# Side-chain swaps in a minibinder against human electron transfer flavoprotein beta subunit lysine methyltransferase

The target is human electron transfer flavoprotein beta subunit lysine methyltransferase.

Target sequence: AGSFLDPEIKAFLEENTEVTSSGSLTPEIQLRLLTPRCKFWWERADLWPHSDPYWAIYWPGGQALSRYLLDNPDVVRGKSVLDLGSGCGATAIAAKMSGASRILANDIDPIAGMAITLNCELNRLNPFPILIQNILNLEQDKWDLVVLGDMFYDEDLADSLHQWLKKCFWTYRTRVLIGDPGRPQFSGHSIQHHLHKVVEYSLLESTRQENSGLTTSTVWGFQP

Starting binder sequence: SAVLVYLDDDDDDDDDDDDLLYMANPDGDVVVIRLAEDGTSWSVYHATKEGIYAFIVEDVSLSDIVDLAYALMD

Computed backbone of the complex, before any changes:
Amino acid sequence: AGSFLDPEIKAFLEENTEVTSSGSLTPEIQLRLLTPRCKFWWERADLWPHSDPYWAIYWPGGQALSRYLLDNPDVVRGKSVLDLGSGCGATAIAAKMSGASRILANDIDPIAGMAITLNCELNRLNPFPILIQNILNLEQDKWDLVVLGDMFYDEDLADSLHQWLKKCFWTYRTRVLIGDPGRPQFSGHSIQHHLHKVVEYSLLESTRQENSGLTTSTVWGFQP
Amino acid sequence: SAVLVYLDDDDDDDDDDDDLLYMANPDGDVVVIRLAEDGTSWSVYHATKEGIYAFIVEDVSLSDIVDLAYALMD
């Protein structure tokens, strides 16, 4: 069903998340997040009545990407941008704030779609389309820029992303920016042969505490 | 980290359609676009305060569908 249009899902999200702009690299962006001040942060995962709320976490890779786009609006101004694995939507929101002309936010979880919608409203932005689909299963298409944060957490997914990104670059000359705090599946993956560091950010203390003491997050450019 | 626990098995499977594109504006206009089972056509629903408009678009790319959504919501 179209659960991200469901008023009960909306009410559940509003009751069980915190609206905040603090603790991240992007204080300009208000986000509805699951934080340690929320009841369900401390509950067993099986007591959460919906899909795993990864979309309610502002992950370090997404923070770095979002900060970079806000600081460098020329990267997106007038461009078409795909935010792959958008989660809470922060990077798509940063792209919108920075002047992207066309945005698609993509996630596989329809509840992420509701979260992205609510977060756009919090920031008083006109909406952008949200695709609930594994976009890797669709035909390749042209984008000026693809951004993805924190997506390299599984080796099979990393392999699929790497091949998909190569095809985007070779077919359409798509620019690709990847945000990642140095996860093992990213740092140890063959994609590293095609990456160059664009910028590295020091994470704020609350983000470090929530992410096992990671201290930095990096934006990487992709050149296969 | 513990927060990054992957797993959901299959027991949290909503009935949601994975082929749904959604766009709404503050005026209450909504576009919902679904990829048909044949994988080549898209059903478009555009709800406005003047009515609901529905049609099918065939043999177009995802980026064409995104452009259409923006055009409908202008």
């Amino acid at each position: 069903a179209g659960s991200f249009l469901d008023p009960e899902i909306k009410a559940f999200l509003e009751e069980n998340t915190e609206v905040t702009s603090s603790g991240s690299l992007t204080p300009e962006i208000q986000l509805r997040l699951l934080t340690p001040r929320c009841k369900f942060w401390w509950e067993r995962a099986d007591l959460w009545p919906h899909s795993d709320p990864y979309w309610a976490i502002y992950w370090p890779g997404g923070q770095a990407l979002s900060r970079y786009l806000l600081d460098n609006p020329d990267v997106v101004r007038g461009k078409s941008v795909l935010d792959l694995g958008s989660g809470c939507g922060a990077t798509a929101i940063a792209a919108k704030m920075s002047g992207a002309s066309r945005i698609l936010a993509n996630d596989i979880d329809p509840i992420a779609g509701m979260a992205i919608t609510l977060n756009c409203e919090l920031n008083r932005l006109n909406p952008f389309p949200i695709l609930i689909q594994n976009i890797l299963n669709l035909e390749q298409d042209k984008w000026d820029l693809v951004v993805l944060g924190d997506m390299f957490y599984d080796e099979d997914l990393a392999d699929s992303l790497h091949q998909w990104l190569k095809k985007c670059f070779w077919t359409y000359r798509t620019r690709v920016l990847i945000g990642d705090p140095g996860r093992p599946q990213f740092s140890g993956h063959s994609i590293q042969h095609h990456l160059h560091k664009v910028v590295e950010y020091s994470l704020l203390e609350s983000t470090r505490q929530e992410n096992s003491g990671l201290t930095t997050s990096t934006v990487w450019g992709f050149q296969p | 980290s513990a927060v990054l626990v992957y797993l959901d098995d299959d027991d949290d499977d909503d009935d949601d359609d994975d082929d749904l594109l959604y766009m709404a504006n503050p005026d209450g206009d909504v576009v919902v676009i679904r990829l048909a089972e044949d994988g080549t056509s898209w059903s478009v629903y555009h709800a406005t305060k003047e009515g609901i408009y529905a049609f099918i678009v065939e043999d177009v790319s995802l980026s064409d569908i995104v452009d259409l959504a923006y055009a409908l919501m202008d």

All structures and binding outcomes are computed predictions, with no experimental measurement behind them.

## Asp8Ser, Tyr22Phe, Met23Ile and Glu58Lys

The predicted effect of these swaps is to weaken binding. The binder adopts a different pose. In its first strand, Tyr22 had touched target Phe4 and Leu5 and paired its backbone with target Ile130, whereas Phe22 has no lasting contact. The neighbouring residue 23 leaves target Pro127, Phe128 and Pro129 for Gly113, Met114 and Thr117. Binder Ser8, in a loop, gains backbone bonds to target Gly2 and Ser3, while position 58 stays off the interface. Lost strand pairing may explain the decline, but no single swap can be blamed. The starting sequence remains the working design.

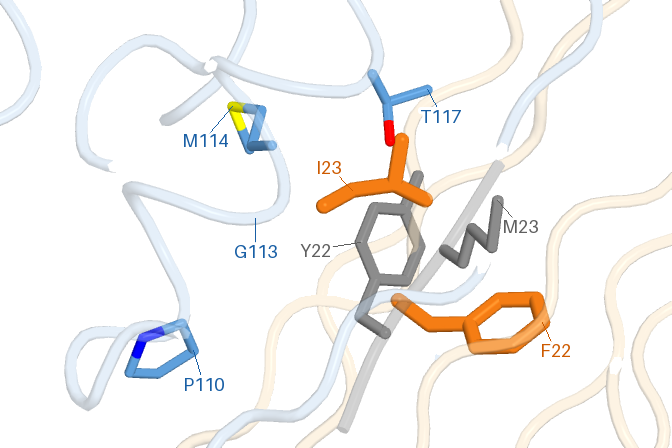
Met23Ile and Tyr22Phe near target Gly113, Met114 and Thr117, with the old binder overlaid on the new pose, old side chains gray, new ones orange and target residues blue. Here and below, any dashes link polar atoms that lie close in one sampled model; the text follows the consensus of the predictions, so the two can differ.

## Ala24Leu

The Ala24Leu variant is predicted to bind slightly better. Ala24, in the binder's first strand, only grazes target Pro127, whereas leucine reaches target Phe4 and Leu5. Covering these hydrophobic side chains plausibly helps, although the pose shifts and binder Met23 and Asn25 lose contact with target Pro127. The swap is carried forward.

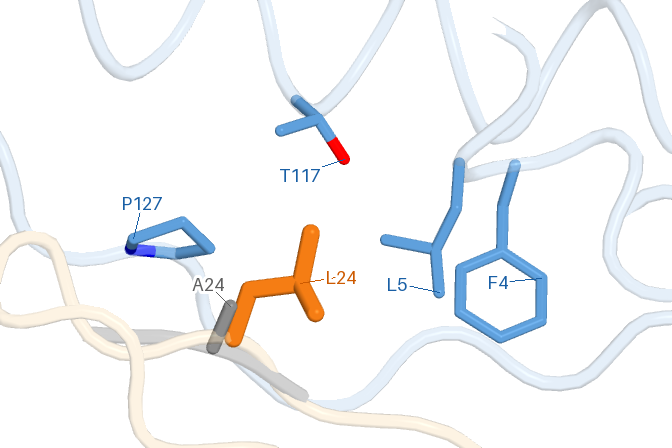
Ala24Leu with target Phe4, Leu5, Thr117 and Pro127.

## Asp18Leu, Asp19Asn, Ser63Thr and Asp74Ala

In predicted affinity, this variant comes out ahead of the working design. Thr63, in the binder's third helix, keeps serine's hydrogen bonds to target Asp141 and, with its extra methyl group, also rests against that residue and target Trp143. In the first strand, Asn19 retains a hydrogen bond to target Gln133 and adds backbone pairing with target Ile132. Of the binder's loop residues, Leu18 makes only glancing contact and Ala74 nothing steady.

Closer helix packing and longer strand pairing could both contribute, but the pose shifts and their shares cannot be separated. All four swaps are kept.

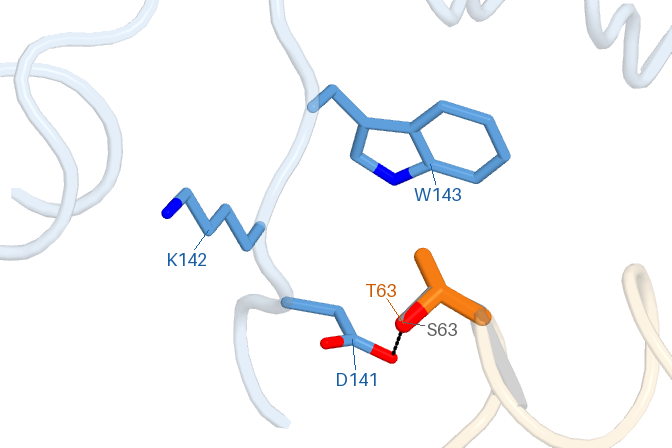
Ser63Thr with target Asp141, Lys142 and Trp143.

## Leu18Asn and Leu20Thr

These swaps leave predicted binding about as it is. Binder position 18 stays peripheral. Thr20, in the first strand, loses leucine's contact with target Phe4 but preserves the backbone bond to target Ile132, which may matter more here. The pose shifts, and binder Tyr22 moves away from target Gly113 while Ser1 gains contacts. Neither swap is kept.

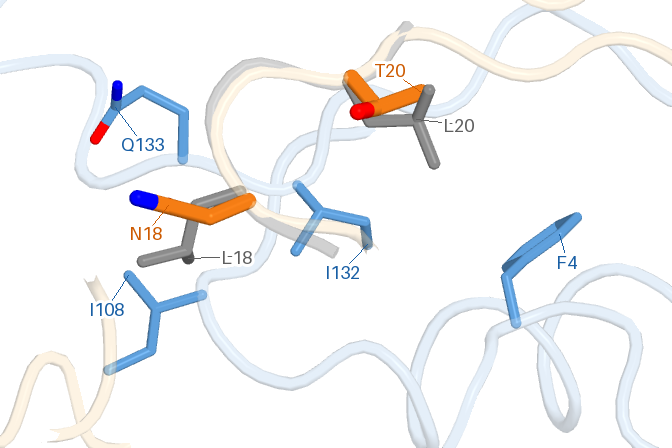
Leu20Thr and Leu18Asn with target Phe4, Ile108, Ile132 and Gln133.

## Asp67Trp and Tyr70Gln

This variant is predicted to bind far worse. In the working design's third helix, Asp67 forms a salt bridge with target Arg102. Nearby, Tyr70 lies against target Arg102, Phe128 and Pro129 and hydrogen-bonds to the backbone of target Ile103. Tryptophan removes the negative charge and glutamine the aromatic ring, so either could undo this attachment. The variant cannot be placed reliably on the target, leaving its contacts unknown, and it is dropped.

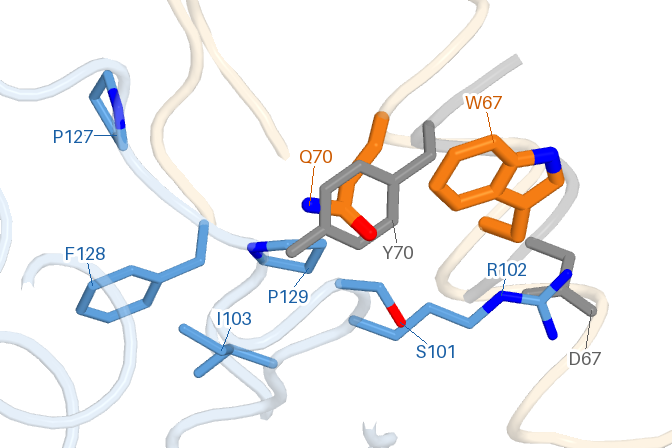
Tyr70Gln and Asp67Trp with target Arg102, Ile103, Phe128 and Pro129.

## Tyr22Val

Set against the working design, Tyr22Val falls behind in computed affinity. The tyrosine spans target Phe4, Gly113, Ile130 and Ile132 and hydrogen-bonds to the Gly113 backbone. Valine keeps only the Phe4 contact and the backbone pairing with Ile130, while binder Leu20 and Leu24 lose touch with target Phe4. Because the pairing survives, the loss probably reflects a side chain too short to cover this largely nonpolar patch. Tyr22 stays.

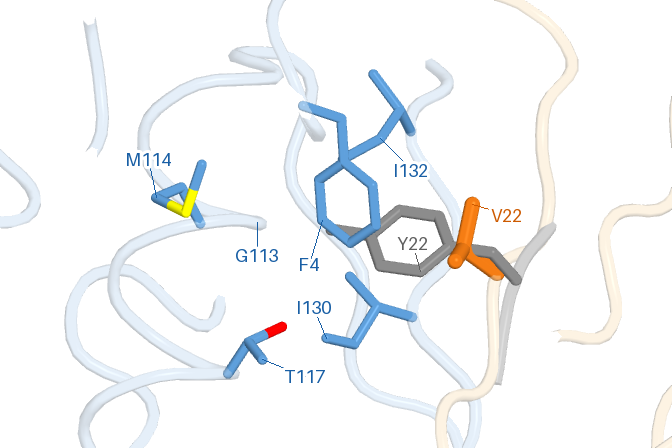
Tyr22Val with target Phe4, Gly113, Ile130 and Ile132.

## Thr63Trp

Thr63Trp leaves modelled binding essentially unchanged. Tryptophan gives up threonine's side-chain hydrogen bond to target Asp141 but keeps the backbone bond and the packing against target Asp141 and Trp143. It also reaches target Lys142 and hydrogen-bonds to target Ser80. The gains and losses may cancel, and the working design retains threonine.

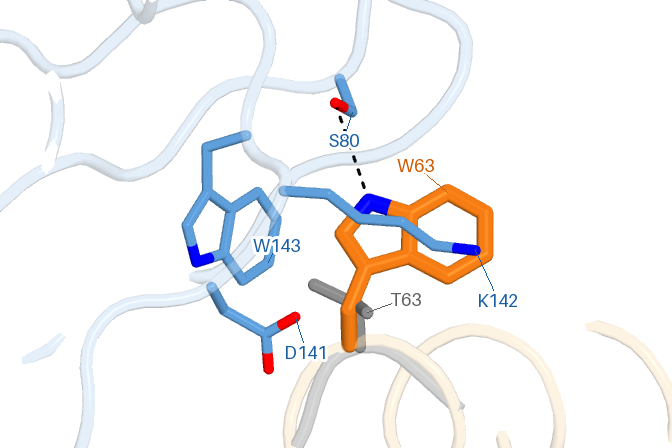
Thr63Trp with target Ser80, Asp141, Lys142 and Trp143.

## Tyr22Phe and Leu24Ala

With these swaps, the design is expected to bind about equally well. Phe22 covers the same target residues as tyrosine without the hydrogen bond to target Gly113, suggesting that the ring matters more than the hydroxyl. Ala24 gives up target Phe4 and Leu5. Leucine's earlier benefit was slight, and new contacts from binder Val3 may offset its removal. The working design is unchanged.

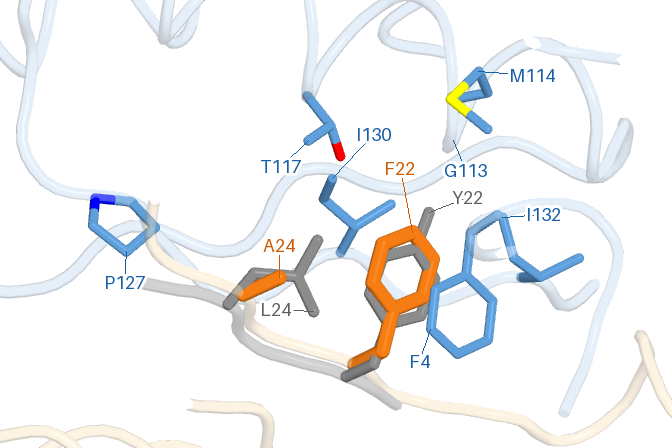
Tyr22Phe and Leu24Ala with target Phe4, Gly113, Pro127, Ile130 and Ile132.

## Tyr22Phe and Met23Ile

The predicted affinity of this variant comes out roughly even with the working design. Phe22 again preserves the ring contacts, and Ile23 sits against target Pro127, Phe128 and Pro129 as methionine does. Both swaps were also in the first variant, so its altered pose probably depended on the accompanying swaps or the earlier sequence background. Neither is adopted.

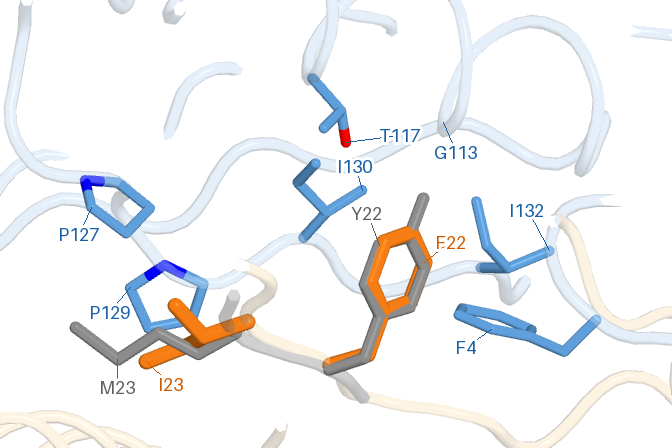
Tyr22Phe and Met23Ile with target Phe4, Pro127, Pro129, Ile130 and Ile132.

## Asp8Ile, Asn19Leu, Met23Ile and Tyr70Val

Together these swaps sharply weaken predicted binding, and no dependable pose emerges. Valine at binder position 70 lacks tyrosine's reach and hydroxyl, while leucine at 19 cannot form a side-chain hydrogen bond to target Gln133. Binder Asp8 had no persistent contact and Ile23 was just tolerated, so positions 70 and 19 are the likelier causes, though neither is isolated. The variant is discarded.

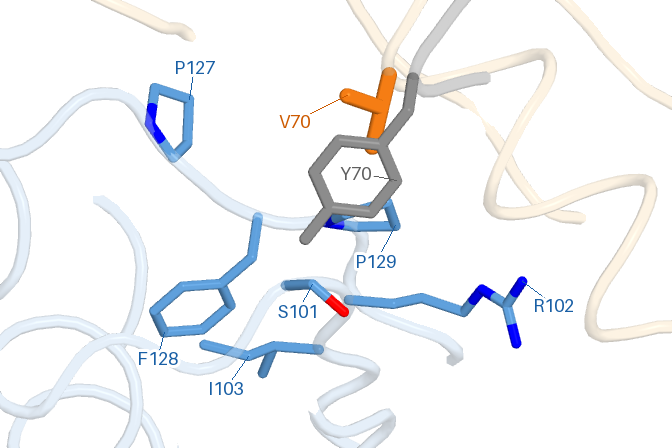
Tyr70Val with target Arg102, Ile103, Phe128 and Pro129.

## Asp17Tyr, Asn25Met, Val66Phe and Asp67Thr

This variant is computed to bind much worse, and its position on the target is uncertain. In the working design, Asp17 of the second helix hydrogen-bonds to target Ser3, Asn25 touches target Pro127, and Val66 meets target Leu104. Larger residues could crowd these sites, and Thr67 cannot supply the salt bridge to target Arg102. Both variants that replace Asp67 fare very badly, although each carries other swaps. None of these changes is kept.

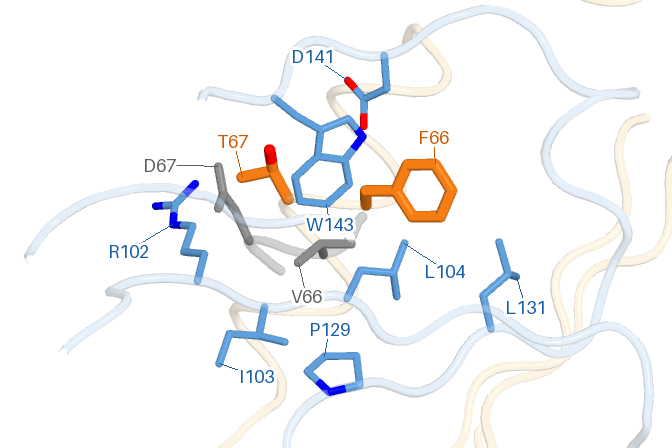
Val66Phe and Asp67Thr with target Arg102, Leu104, Leu131 and Trp143.

## Asp8Val, Tyr22Val, Asn25Tyr and Tyr70Lys

In modelled affinity, this variant lands far behind the working design, again without a trustworthy pose. Val22 is already unfavorable alone, and Lys70 would replace an aromatic ring with a positive charge beside the positively charged target Arg102. The effects of binder Val8 in the loop, and of Tyr25 where asparagine met target Pro127, cannot be separated from these. The working design stands.

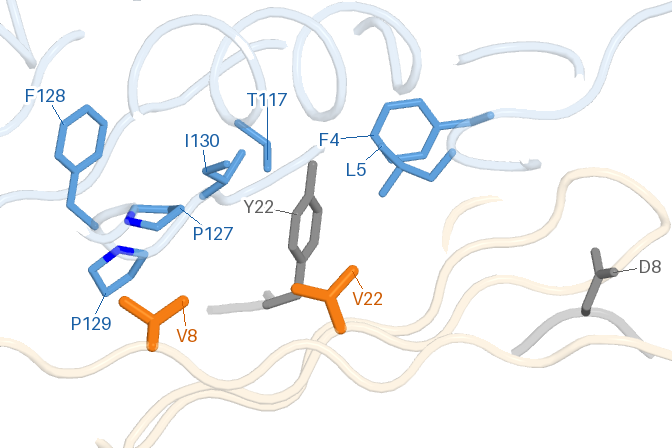
Tyr22Val and Asp8Val with target Phe4, Leu5, Phe128 and Ile130.

## Tyr22Val, Ile33Phe, Thr63Ser and Asp64Glu

These swaps are predicted to weaken binding. Val22 again loses the ring's packing against target Gly113, Ile130 and Ile132. Ser63 keeps the hydrogen bonds to target Asp141 but no longer reaches target Trp143. Binder positions 33 and 64 make no sustained contact before or after. Val22 could account for the decline by itself, and the variant is set aside.

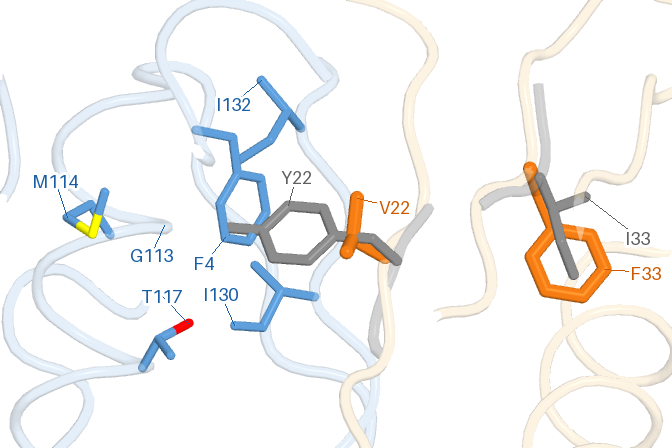
Tyr22Val and Ile33Phe with target Phe4, Gly113, Ile130 and Ile132.

## Ser1Asn and Leu20Thr

The variant with Ser1Asn and Leu20Thr is predicted to bind better. The binder's first residue has no stable contact in either form, and Thr20 loses target Phe4 while keeping its backbone bond to target Ile132. The pose shifts, so that binder Asp17 now lies against target Phe4 and Ile132 and hydrogen-bonds to the Phe4 backbone, while binder Tyr22 leaves target Gly113.

The swapped residues' own contacts do not explain the gain, and Leu20Thr brought none when paired with Leu18Asn. The repositioning of Asp17 may be responsible. Both swaps are carried forward.

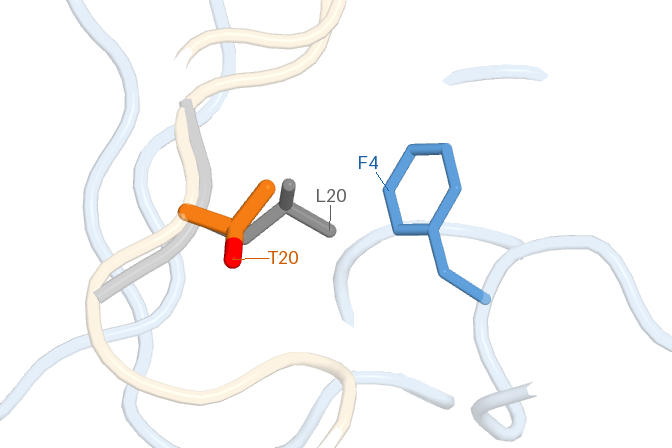
Leu20Thr with target Phe4.

## The resulting design and what the target favors

The best design overall carries Ser1Asn, Asp18Leu, Asp19Asn, Leu20Thr, Ala24Leu, Ser63Thr and Asp74Ala. It is predicted to bind far better than the starting design, with a confidently modelled interface.

Final binder sequence: NAVLVYLDDDDDDDDDDLNTLYMLNPDGDVVVIRLAEDGTSWSVYHATKEGIYAFIVEDVSLTDIVDLAYALMA

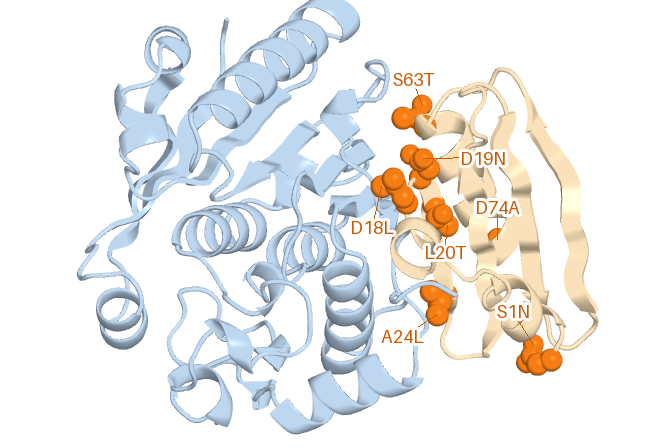
The final complex, with the target pale blue, the binder pale orange and side chains that differ from the start as orange spheres.

The predictions favor a binder strand that pairs with the target's strand at Ile130 and Ile132, through the backbones of binder residues 19, 20 and 22. Position 22 does best with an aromatic ring, either tyrosine or phenylalanine. Methionine or isoleucine at 23 can cover target Phe128 and Pro129, and leucine at 24 offers a slight benefit near target Phe4. Asparagine suits position 19 beside target Gln133, and position 20 need not be a large hydrophobic residue. Just before the strand, binder Asp17 hydrogen-bonds to the backbone near the target's N terminus.

On the binder's third helix, the favored designs keep aliphatic Leu62 and Val66 against target Leu104, an acidic residue at 67 opposite target Arg102, and tyrosine at 70 against target Arg102 and Pro129. Threonine at 63 combines hydrogen bonding to target Asp141 with contact to target Trp143, and the bulkier tryptophan does no better.

The predictions argue against shrinking binder residue 22 to valine or disturbing the strand pairing. Above all, they favor preserving Asp67 and Tyr70: although neither is swapped alone, every variant that replaces one of them suffers a large loss in predicted binding.